The target was a RelE/ParE family toxin from a type II toxin-antitoxin system of Maribellus. Its site comprised a strand near the N-terminus and neighboring helical surfaces, where a nanobody was modelled to bind through its CDR3 loop. All structures and binding effects here were computed, and only experiments could confirm them.

Target sequence: MKLYVLKIHPFAESELMDARKWYNFQKENLGDEFIREVEAKLKQIISNPHRFRKIRSDVRVAVLKRFPFSVVFSIAESHVEIYSFFHHSRNPKIWKRRTK

Starting nanobody: EVQLQASGGGLVQAGGSLRLSCAASGRTFSRRVMAWFRQAPGKEREFVTAITPDGSQTSYTDSVKGRFTISRDNAKNTVYLEMNSLKPEDTAVYYCATDRFLPSVIITSESSYGYWGQGTQVTVSS

Modelled complex:
């Protein structure tokens, strides 16, 4: 089984931080629950990134269960690159500029 | 809040070995990814290795695989880097770091790490 390393685009890190803050403001510990679900999805991605649906030629999406977010990523030879933790109500143009 | 103190660096001949230590203070050490990065003169800081909170997964940059081993002792709040078969290109300041807010997933992007030790110099002579 090939184990991929993760790289995360700086704007995706900002999206994650903002979402965590927003959820924690809504309800105590909700942002931490969001982060745990993101981490679980990232583990699934690095163990089998090819099983996730393509939305463009080299861009894939993995949908979270409890939160209206998707992980937008691509597969390189030795790593998985995360472009966005994308809120479903946002315009997809936000992350398309980050892809090649 | 976490404070990280790296130690164990020094001057060593090529082919030699060193063991780096990173002592952490803070009650969340056992719940967080720990990583080592290094910065050679004139170069950007680069990922070397990381280990998950329970030690079940590790990752290594290709240039150190088979030569370096990361381990942790959660009872001592310490992460270790065993460096064997050292080469002159391993010369760098070695930094230990812990995650900003993704504590259980290994990420190789420097920006994902929010707390950093002071670093310890490793110099490998030919």
């Amino acid at each position: 089984m090939k184990l991929y390393v993760l790289k995360i685009h700086p704007f995706a890190e900002s999206e994650l931080m903002d979402a965590r803050k927003w959820y924690n403001f809504q309800k105590e510990n909700l942002g931490d629950e969001f982060i745990r679900e993101v981490e679980a999805k990232l583990k699934q991605i690095i163990s089998n990134p090819h099983r996730f649906r393509k939305i463009r030629s080299d861009v894939r999406v993995a949908v979270l269960k409890r939160f209206p977010f998707s992980v937008v990523f691509s597969i390189a030879e030795s790593h998985v690159e995360i472009y966005s933790f994308f809120h479903h109500s946002r315009n997809p143009k936000i992350w398309k500029r980050r892809t090649k | 809040e976490v404070q990280l103190q790296a130690s164990g660096g020094g001057l060593v001949q090529a082919g030699g070995s060193l063991r780096l230590s990173c002592a952490a203070s803070g009650r969340t050490f056992s719940r967080r990814v720990m990583a080592w990065f290094r910065q050679a003169p004139g170069k950007e800081r680069e990922f070397v290795t990381a280990i998950t909170p329970d030690g079940s997964q590790t990752s290594y940059t290709d240039s150190v695989k088979g030569r370096f081993t990361i381990s942790r002792d959660n009872a001592k709040n310490t992460v270790y880097l065993e460096m064997n078969s050292l080469k002159p290109e391993d010369t760098a300041v070695y930094y230990c770091a812990t995650d900003r807010f993704l504590p259980s997933v290994i990420i190789t992007s420097e920006s994902s790490y929010g707390y950093w030790g002071q670093g310890t110099q490793v110099t490998v002579s030919s």

Residues were numbered sequentially along each chain, without an antibody scheme. At the start, the binder's Phe101 through Val105 lay against the target's helices, Ile107 through Ser109 followed its strand, and Ser112 hydrogen-bonded to its Glu13. Each round tested a binder mutation against the working design, the best found up to then.

The first round put tyrosine in place of Ser109, and predicted affinity fell sharply. The serine had hydrogen-bonded to the backbone of the target's Ile8, whereas the ring rested against Lys7 without that bond. A small hydroxyl group can reach a strand's edge in a way that a long aromatic side chain probably could not.

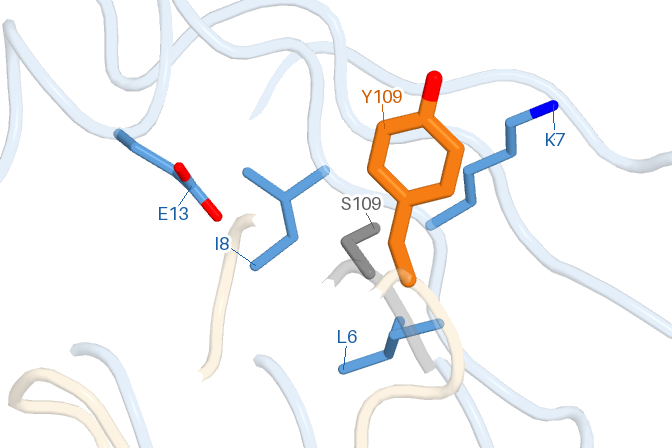
Tyrosine in place of binder Ser109 near Leu6, Lys7, Ile8 and Glu13, with the old side chain gray, the new one orange and target residues blue. Dashes in these pictures mark polar contacts in a single prediction; the description keeps to bonds found in a majority of the models.

Leucine in place of Ile106 gave a poorer predicted binder. The isoleucine had only grazed the target's Leu6. The leucine formed a backbone-to-backbone hydrogen bond with it, and the binder's Leu102 gained contact with the target's Leu42, so the contacts did not explain the decline.

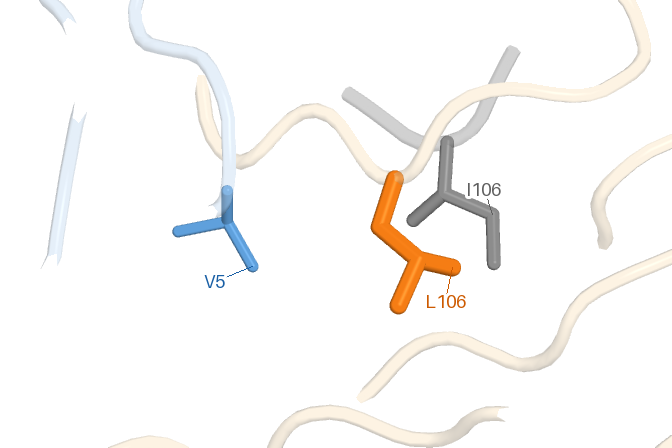
Leucine in place of binder Ile106, with the target's Val5.

Valine in place of Ile107 was predicted to strengthen binding. Both side chains packed against Leu6 and Ile8 on the target's strand. Valine is one carbon smaller but keeps the branch next to the backbone that suits an extended chain, so it may have fitted the same space more easily. It entered the working design.

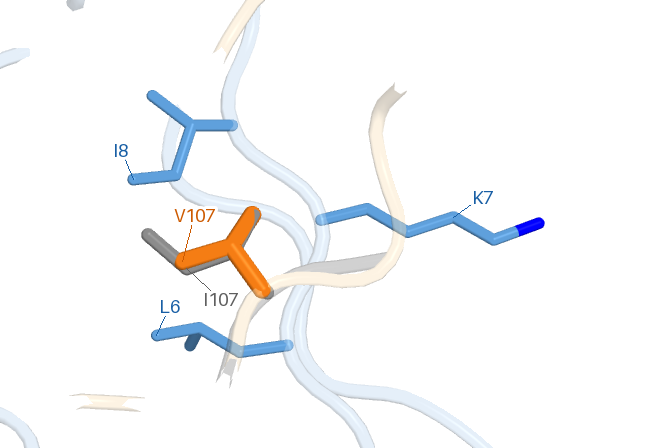
Valine in place of binder Ile107, beside the target's Leu6, Lys7 and Ile8.

With serine in place of Thr108, predicted affinity stayed about level. Both residues hydrogen-bonded to the backbone of the target's Leu6 through main chain and hydroxyl. Packing on the target's Val5 disappeared with the methyl group, while the binder's Val105 picked up the target's Leu42. The methyl seemed dispensable, but threonine stayed.

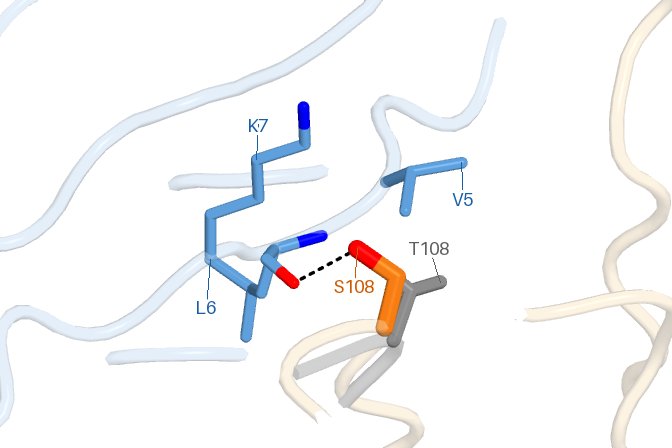
Serine in place of binder Thr108, beside the target's Val5, Leu6 and Lys7.

Isoleucine in place of Val105 was predicted to be tolerated, with no clear gain. Valine had touched the target's Glu39 and Lys43; isoleucine kept Lys43 and exchanged Glu39 for Leu6 and Leu42. The more hydrophobic partners brought no evident benefit, and valine was retained.

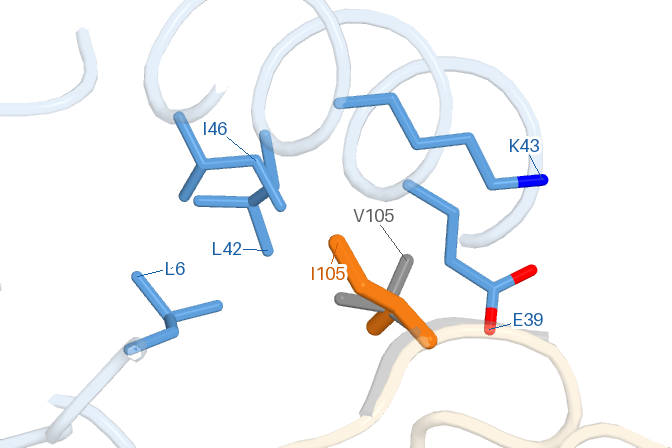
Isoleucine in place of binder Val105, among the target's Leu6, Glu39, Leu42, Lys43 and Ile46.

Glutamate in place of Leu102 was predicted to be severely damaging. Leucine had lain against the target's Leu16, Glu39 and Leu42, but glutamate instead met Met17 and formed a salt bridge with Arg20. The binder's Gln57, in CDR2, gained contact with the target's Leu3, while Ser104 lost a hydrogen bond to the target's Glu39, Val105 lost its packing there, and Ser111 lost its bond to the target's Glu13. The salt bridge apparently could not repay an uncovered hydrophobic patch and a disturbed loop.

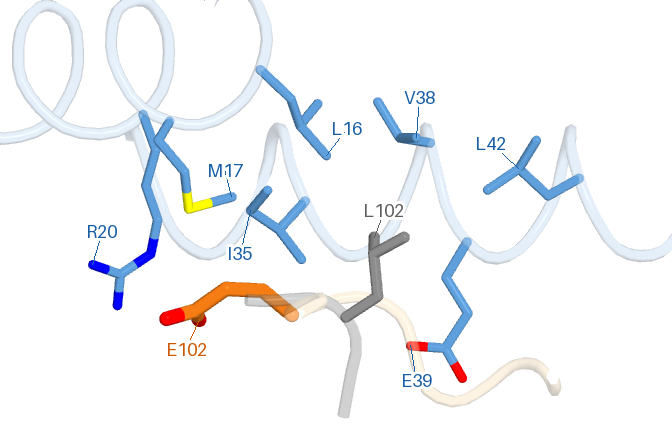
Glutamate in place of binder Leu102, with target residues including Leu16, Met17, Arg20, Glu39 and Leu42.

Predicted affinity fell with isoleucine in place of Arg100. The arginine had just brushed the target's Met17, and isoleucine made no lasting contact. So small a change explained little, although arginine's positive charge may have suited the target's acidic Glu13.

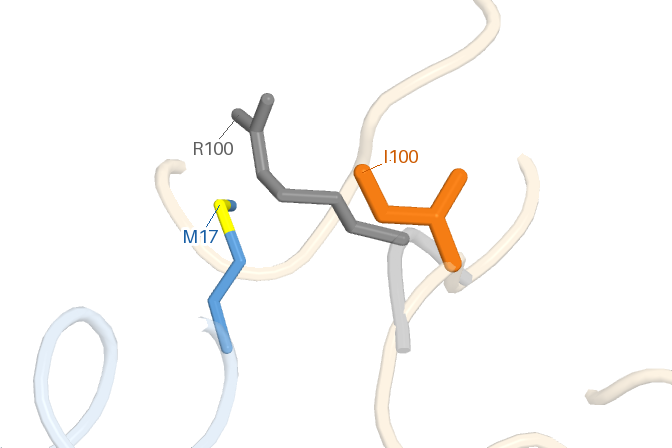
Isoleucine in place of binder Arg100, near the target's Met17.

Phenylalanine in place of Ser112 produced a much poorer predicted binder. Serine had held the target's Glu13 through backbone and side-chain hydrogen bonds; the ring replaced these with packing on Ile8, Glu13 and Leu16. The binder's Ser109 picked up a bond to Glu13 and other contacts appeared, but Leu102 lost the target's Leu16. The ring probably crowded the loop while depriving the carboxylate of a well-placed partner.

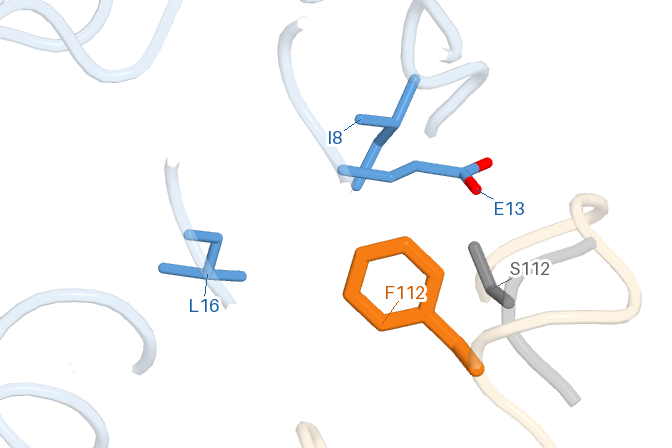
Phenylalanine in place of binder Ser112, beside the target's Ile8, Glu13 and Leu16.

Tryptophan in place of Val107 was predicted to weaken binding greatly. Valine had nestled against the target's Leu6 and Ile8, but the variant could not be placed reliably, leaving its contacts unknown. The large indole ring may simply have lacked room.

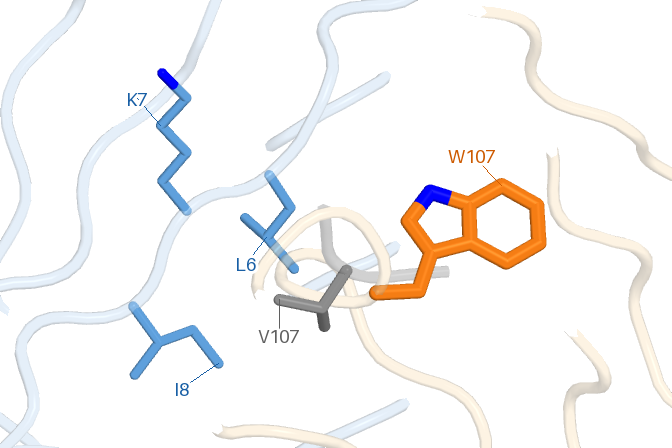
Tryptophan in place of binder Val107, overlaid on the earlier design's pose beside the target's Leu6, Lys7 and Ile8.

Phenylalanine in place of Ser109 caused a steep fall in predicted affinity. It packed on the target's Lys7 and Ile8 but, like tyrosine, gave up the hydrogen bond to the Ile8 backbone. Together the two rings suggested that packing was a poor substitute for a small polar residue here.

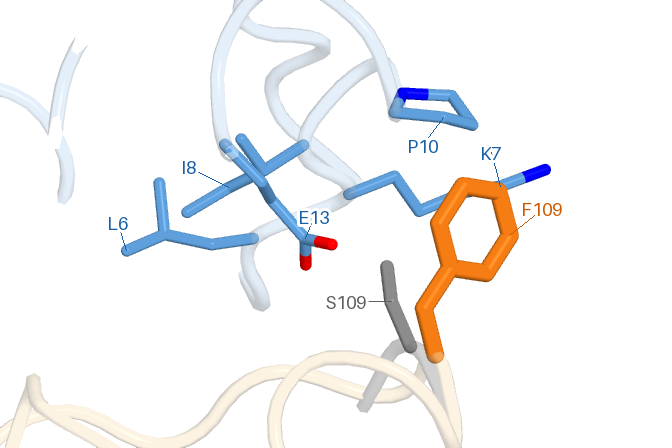
Phenylalanine in place of binder Ser109, near the target's Leu6, Lys7, Ile8, Pro10 and Glu13.

Glycine in place of Leu102 was predicted to be highly damaging. Leucine's packing on the target's Leu16, Glu39 and Leu42 gave way to a faint touch on Ile35. The binder's Pro103 reached the target's Leu42, Val105 traded Glu39 for Ile46, and Gln57 met Leu3, evidently without compensating. As with glutamate, this design seemed to miss leucine's hydrophobic cover on the helices.

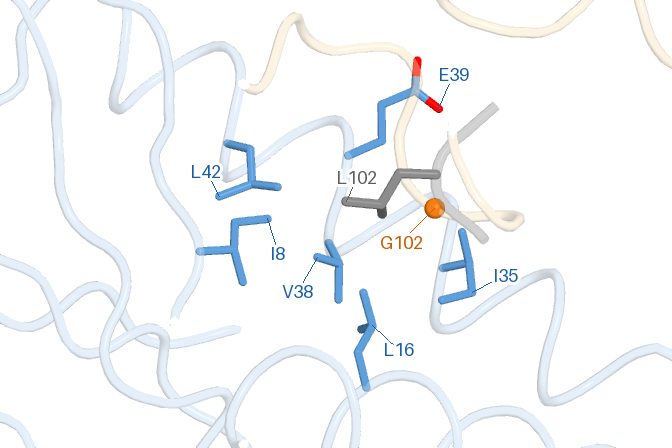
Glycine in place of binder Leu102, with target residues including Leu16, Ile35, Glu39 and Leu42.

Methionine in place of Val107 made a far poorer predicted binder. It still packed on the target's Leu6 and Ile8, and the binder's Val105 gained Leu42, but Ser109 lost its hydrogen bond to the target's Ile8 backbone. The longer side chain may have nudged the loop off the strand, consistent with the smallest residue tried here faring best.

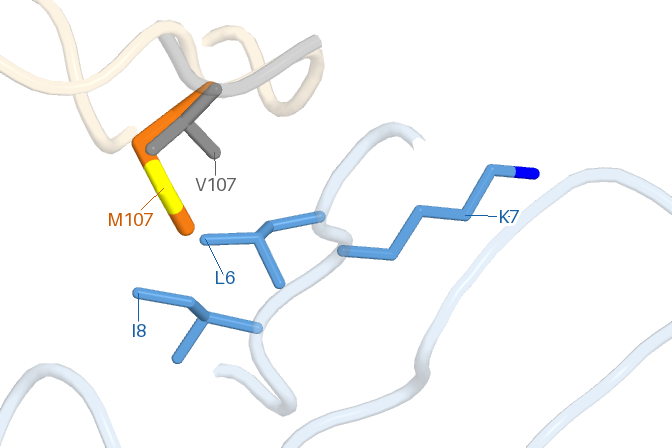
Methionine in place of binder Val107, beside the target's Leu6, Lys7 and Ile8.

Methionine in place of Ile106 was predicted to weaken binding. Both barely reached the target's Leu6, and the binder's Val105 gained contact with Leu42, so the contacts offered no explanation. Methionine and leucine both lack isoleucine's branch next to the backbone, which may have helped shape the loop.

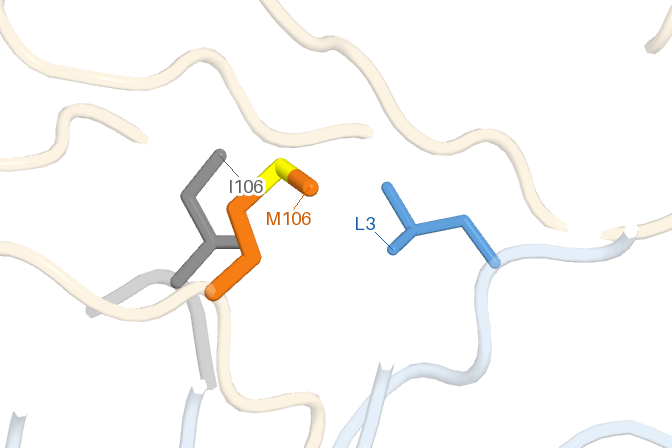
Methionine in place of binder Ile106, with the target's Leu3.

With phenylalanine in place of Pro103, predicted affinity rose. Proline had packed only on the target's Glu39, whereas the ring spanned Leu16, Ile35, Glu39 and Leu42. The binder's Phe101 gained the target's Arg20 and Ile35, and Gln57 hydrogen-bonded to the Leu3 backbone. Meanwhile the binder's Leu102 stopped packing on Leu16 and Glu39, and Val105 left Glu39. The ring appeared to take over the hydrophobic patch and fill it better, and it joined Val107 in the working design.

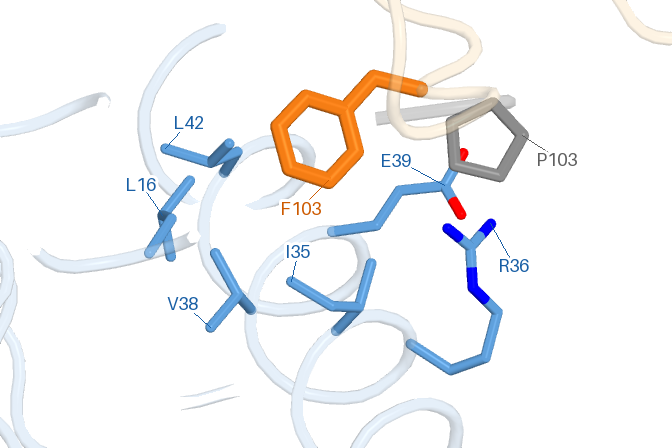
Phenylalanine in place of binder Pro103, among the target's Leu16, Ile35, Arg36, Val38, Glu39 and Leu42.

Tryptophan in place of Thr108 was predicted to weaken binding substantially. It preserved packing on the target's Val5 and the backbone bond with Leu6, and added contact with Lys7. However, the binder's Ser109 lost Lys7, and Ser104 lost its backbone hydrogen bond to the target's Glu39. Since serine had been tolerated here, bulk that shifted the loop was the likely problem.

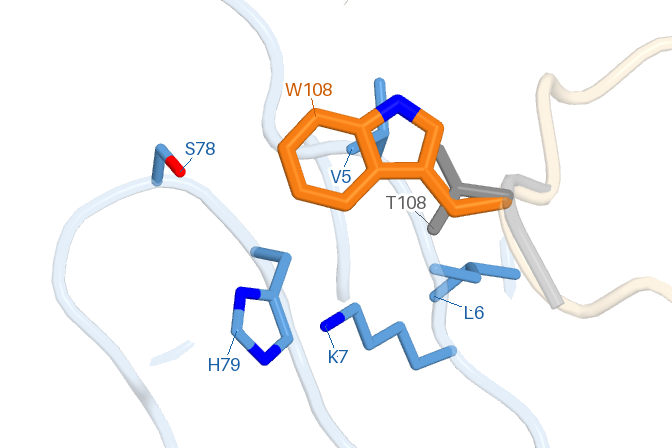
Tryptophan in place of binder Thr108, near the target's Val5, Leu6, Lys7, Ser78 and His79.

Histidine in place of Ser111 left predicted affinity essentially unchanged. Either residue rested on the target's Pro10, although with histidine the binder's Gln57 lost its bond to the target's Leu3 backbone. The position seemed to have room for a larger side chain without profiting from it, and serine stayed.

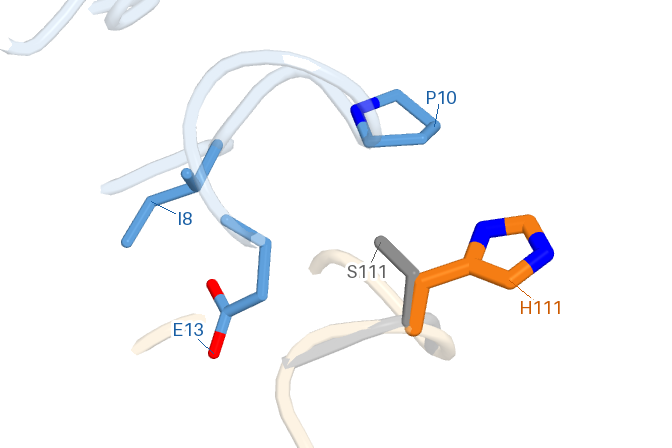
Histidine in place of binder Ser111, beside the target's Ile8, Pro10 and Glu13.

Glycine in place of Leu102, now alongside Phe103, was predicted to be advantageous and was kept. Leucine by then only skimmed the target's Glu39, as did glycine. With Phe103 covering the hydrophobic patch, removing leucine probably cost little, and glycine's flexibility may have eased the loop, though the contacts did not show why it helped. The same mutation had been highly damaging in the predictions beside Pro103, so its value depended on its neighbor.

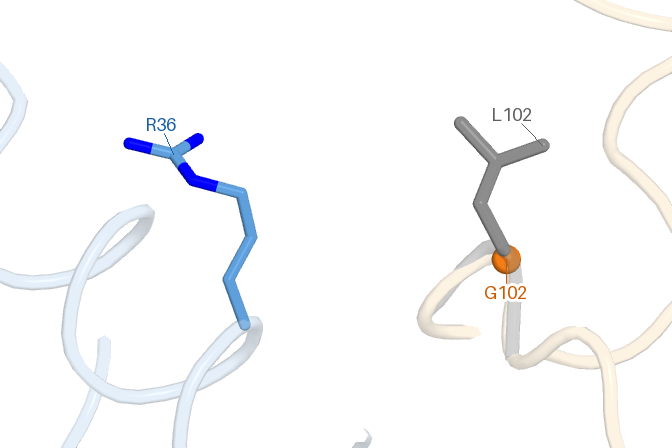
Glycine in place of binder Leu102, with the target's Arg36.

The best design overall carried Gly102, Phe103 and Val107. It was a far better predicted binder than the starting nanobody, with a confidently modelled interface.

Final nanobody: EVQLQASGGGLVQAGGSLRLSCAASGRTFSRRVMAWFRQAPGKEREFVTAITPDGSQTSYTDSVKGRFTISRDNAKNTVYLEMNSLKPEDTAVYYCATDRFGFSVIVTSESSYGYWGQGTQVTVSS

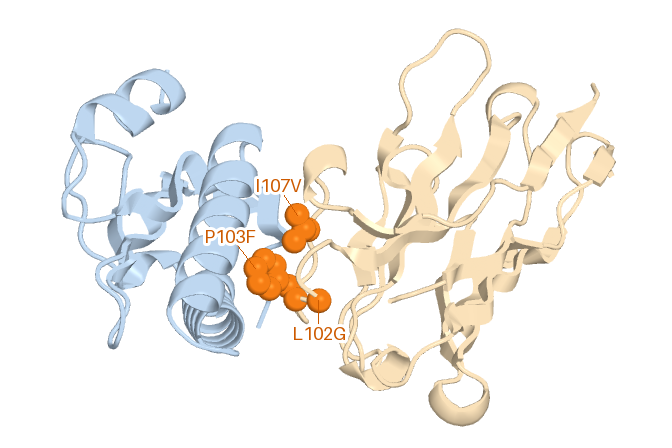
The whole final complex, with the target pale blue, the binder pale orange and side chains that differ from the start as orange spheres.

On the target's helices, the predictions favored hydrophobic cover over Leu16, Ile35 and Leu42, supplied by the binder's Phe103, with Phe101 extending it to Met17 and Arg20. Glycine was preferred at binder position 102 only once Phe103 was present. Nearby, the binder's Ser104 hydrogen-bonded to the target's Glu39 and Lys43, and position 105 accepted valine or isoleucine.

Along the target's strand, the predictions favored compact side chains and backbone hydrogen bonds: isoleucine at binder position 106, valine at 107, threonine or serine at 108, and serine at 109. In the final model, positions 106 and 108 paired with the target's Leu6 backbone, and 109 bonded to that of Ile8. The target's Glu13 was best served by polar partners, a hydrogen bond from the binder's Ser112 and a salt bridge from Arg100. The changes to avoid, by these predictions, were aromatic bulk at binder positions 107, 108, 109 and 112, methionine at 106 or 107, leucine at 106, isoleucine at 100, and anything that left the helical patch uncovered.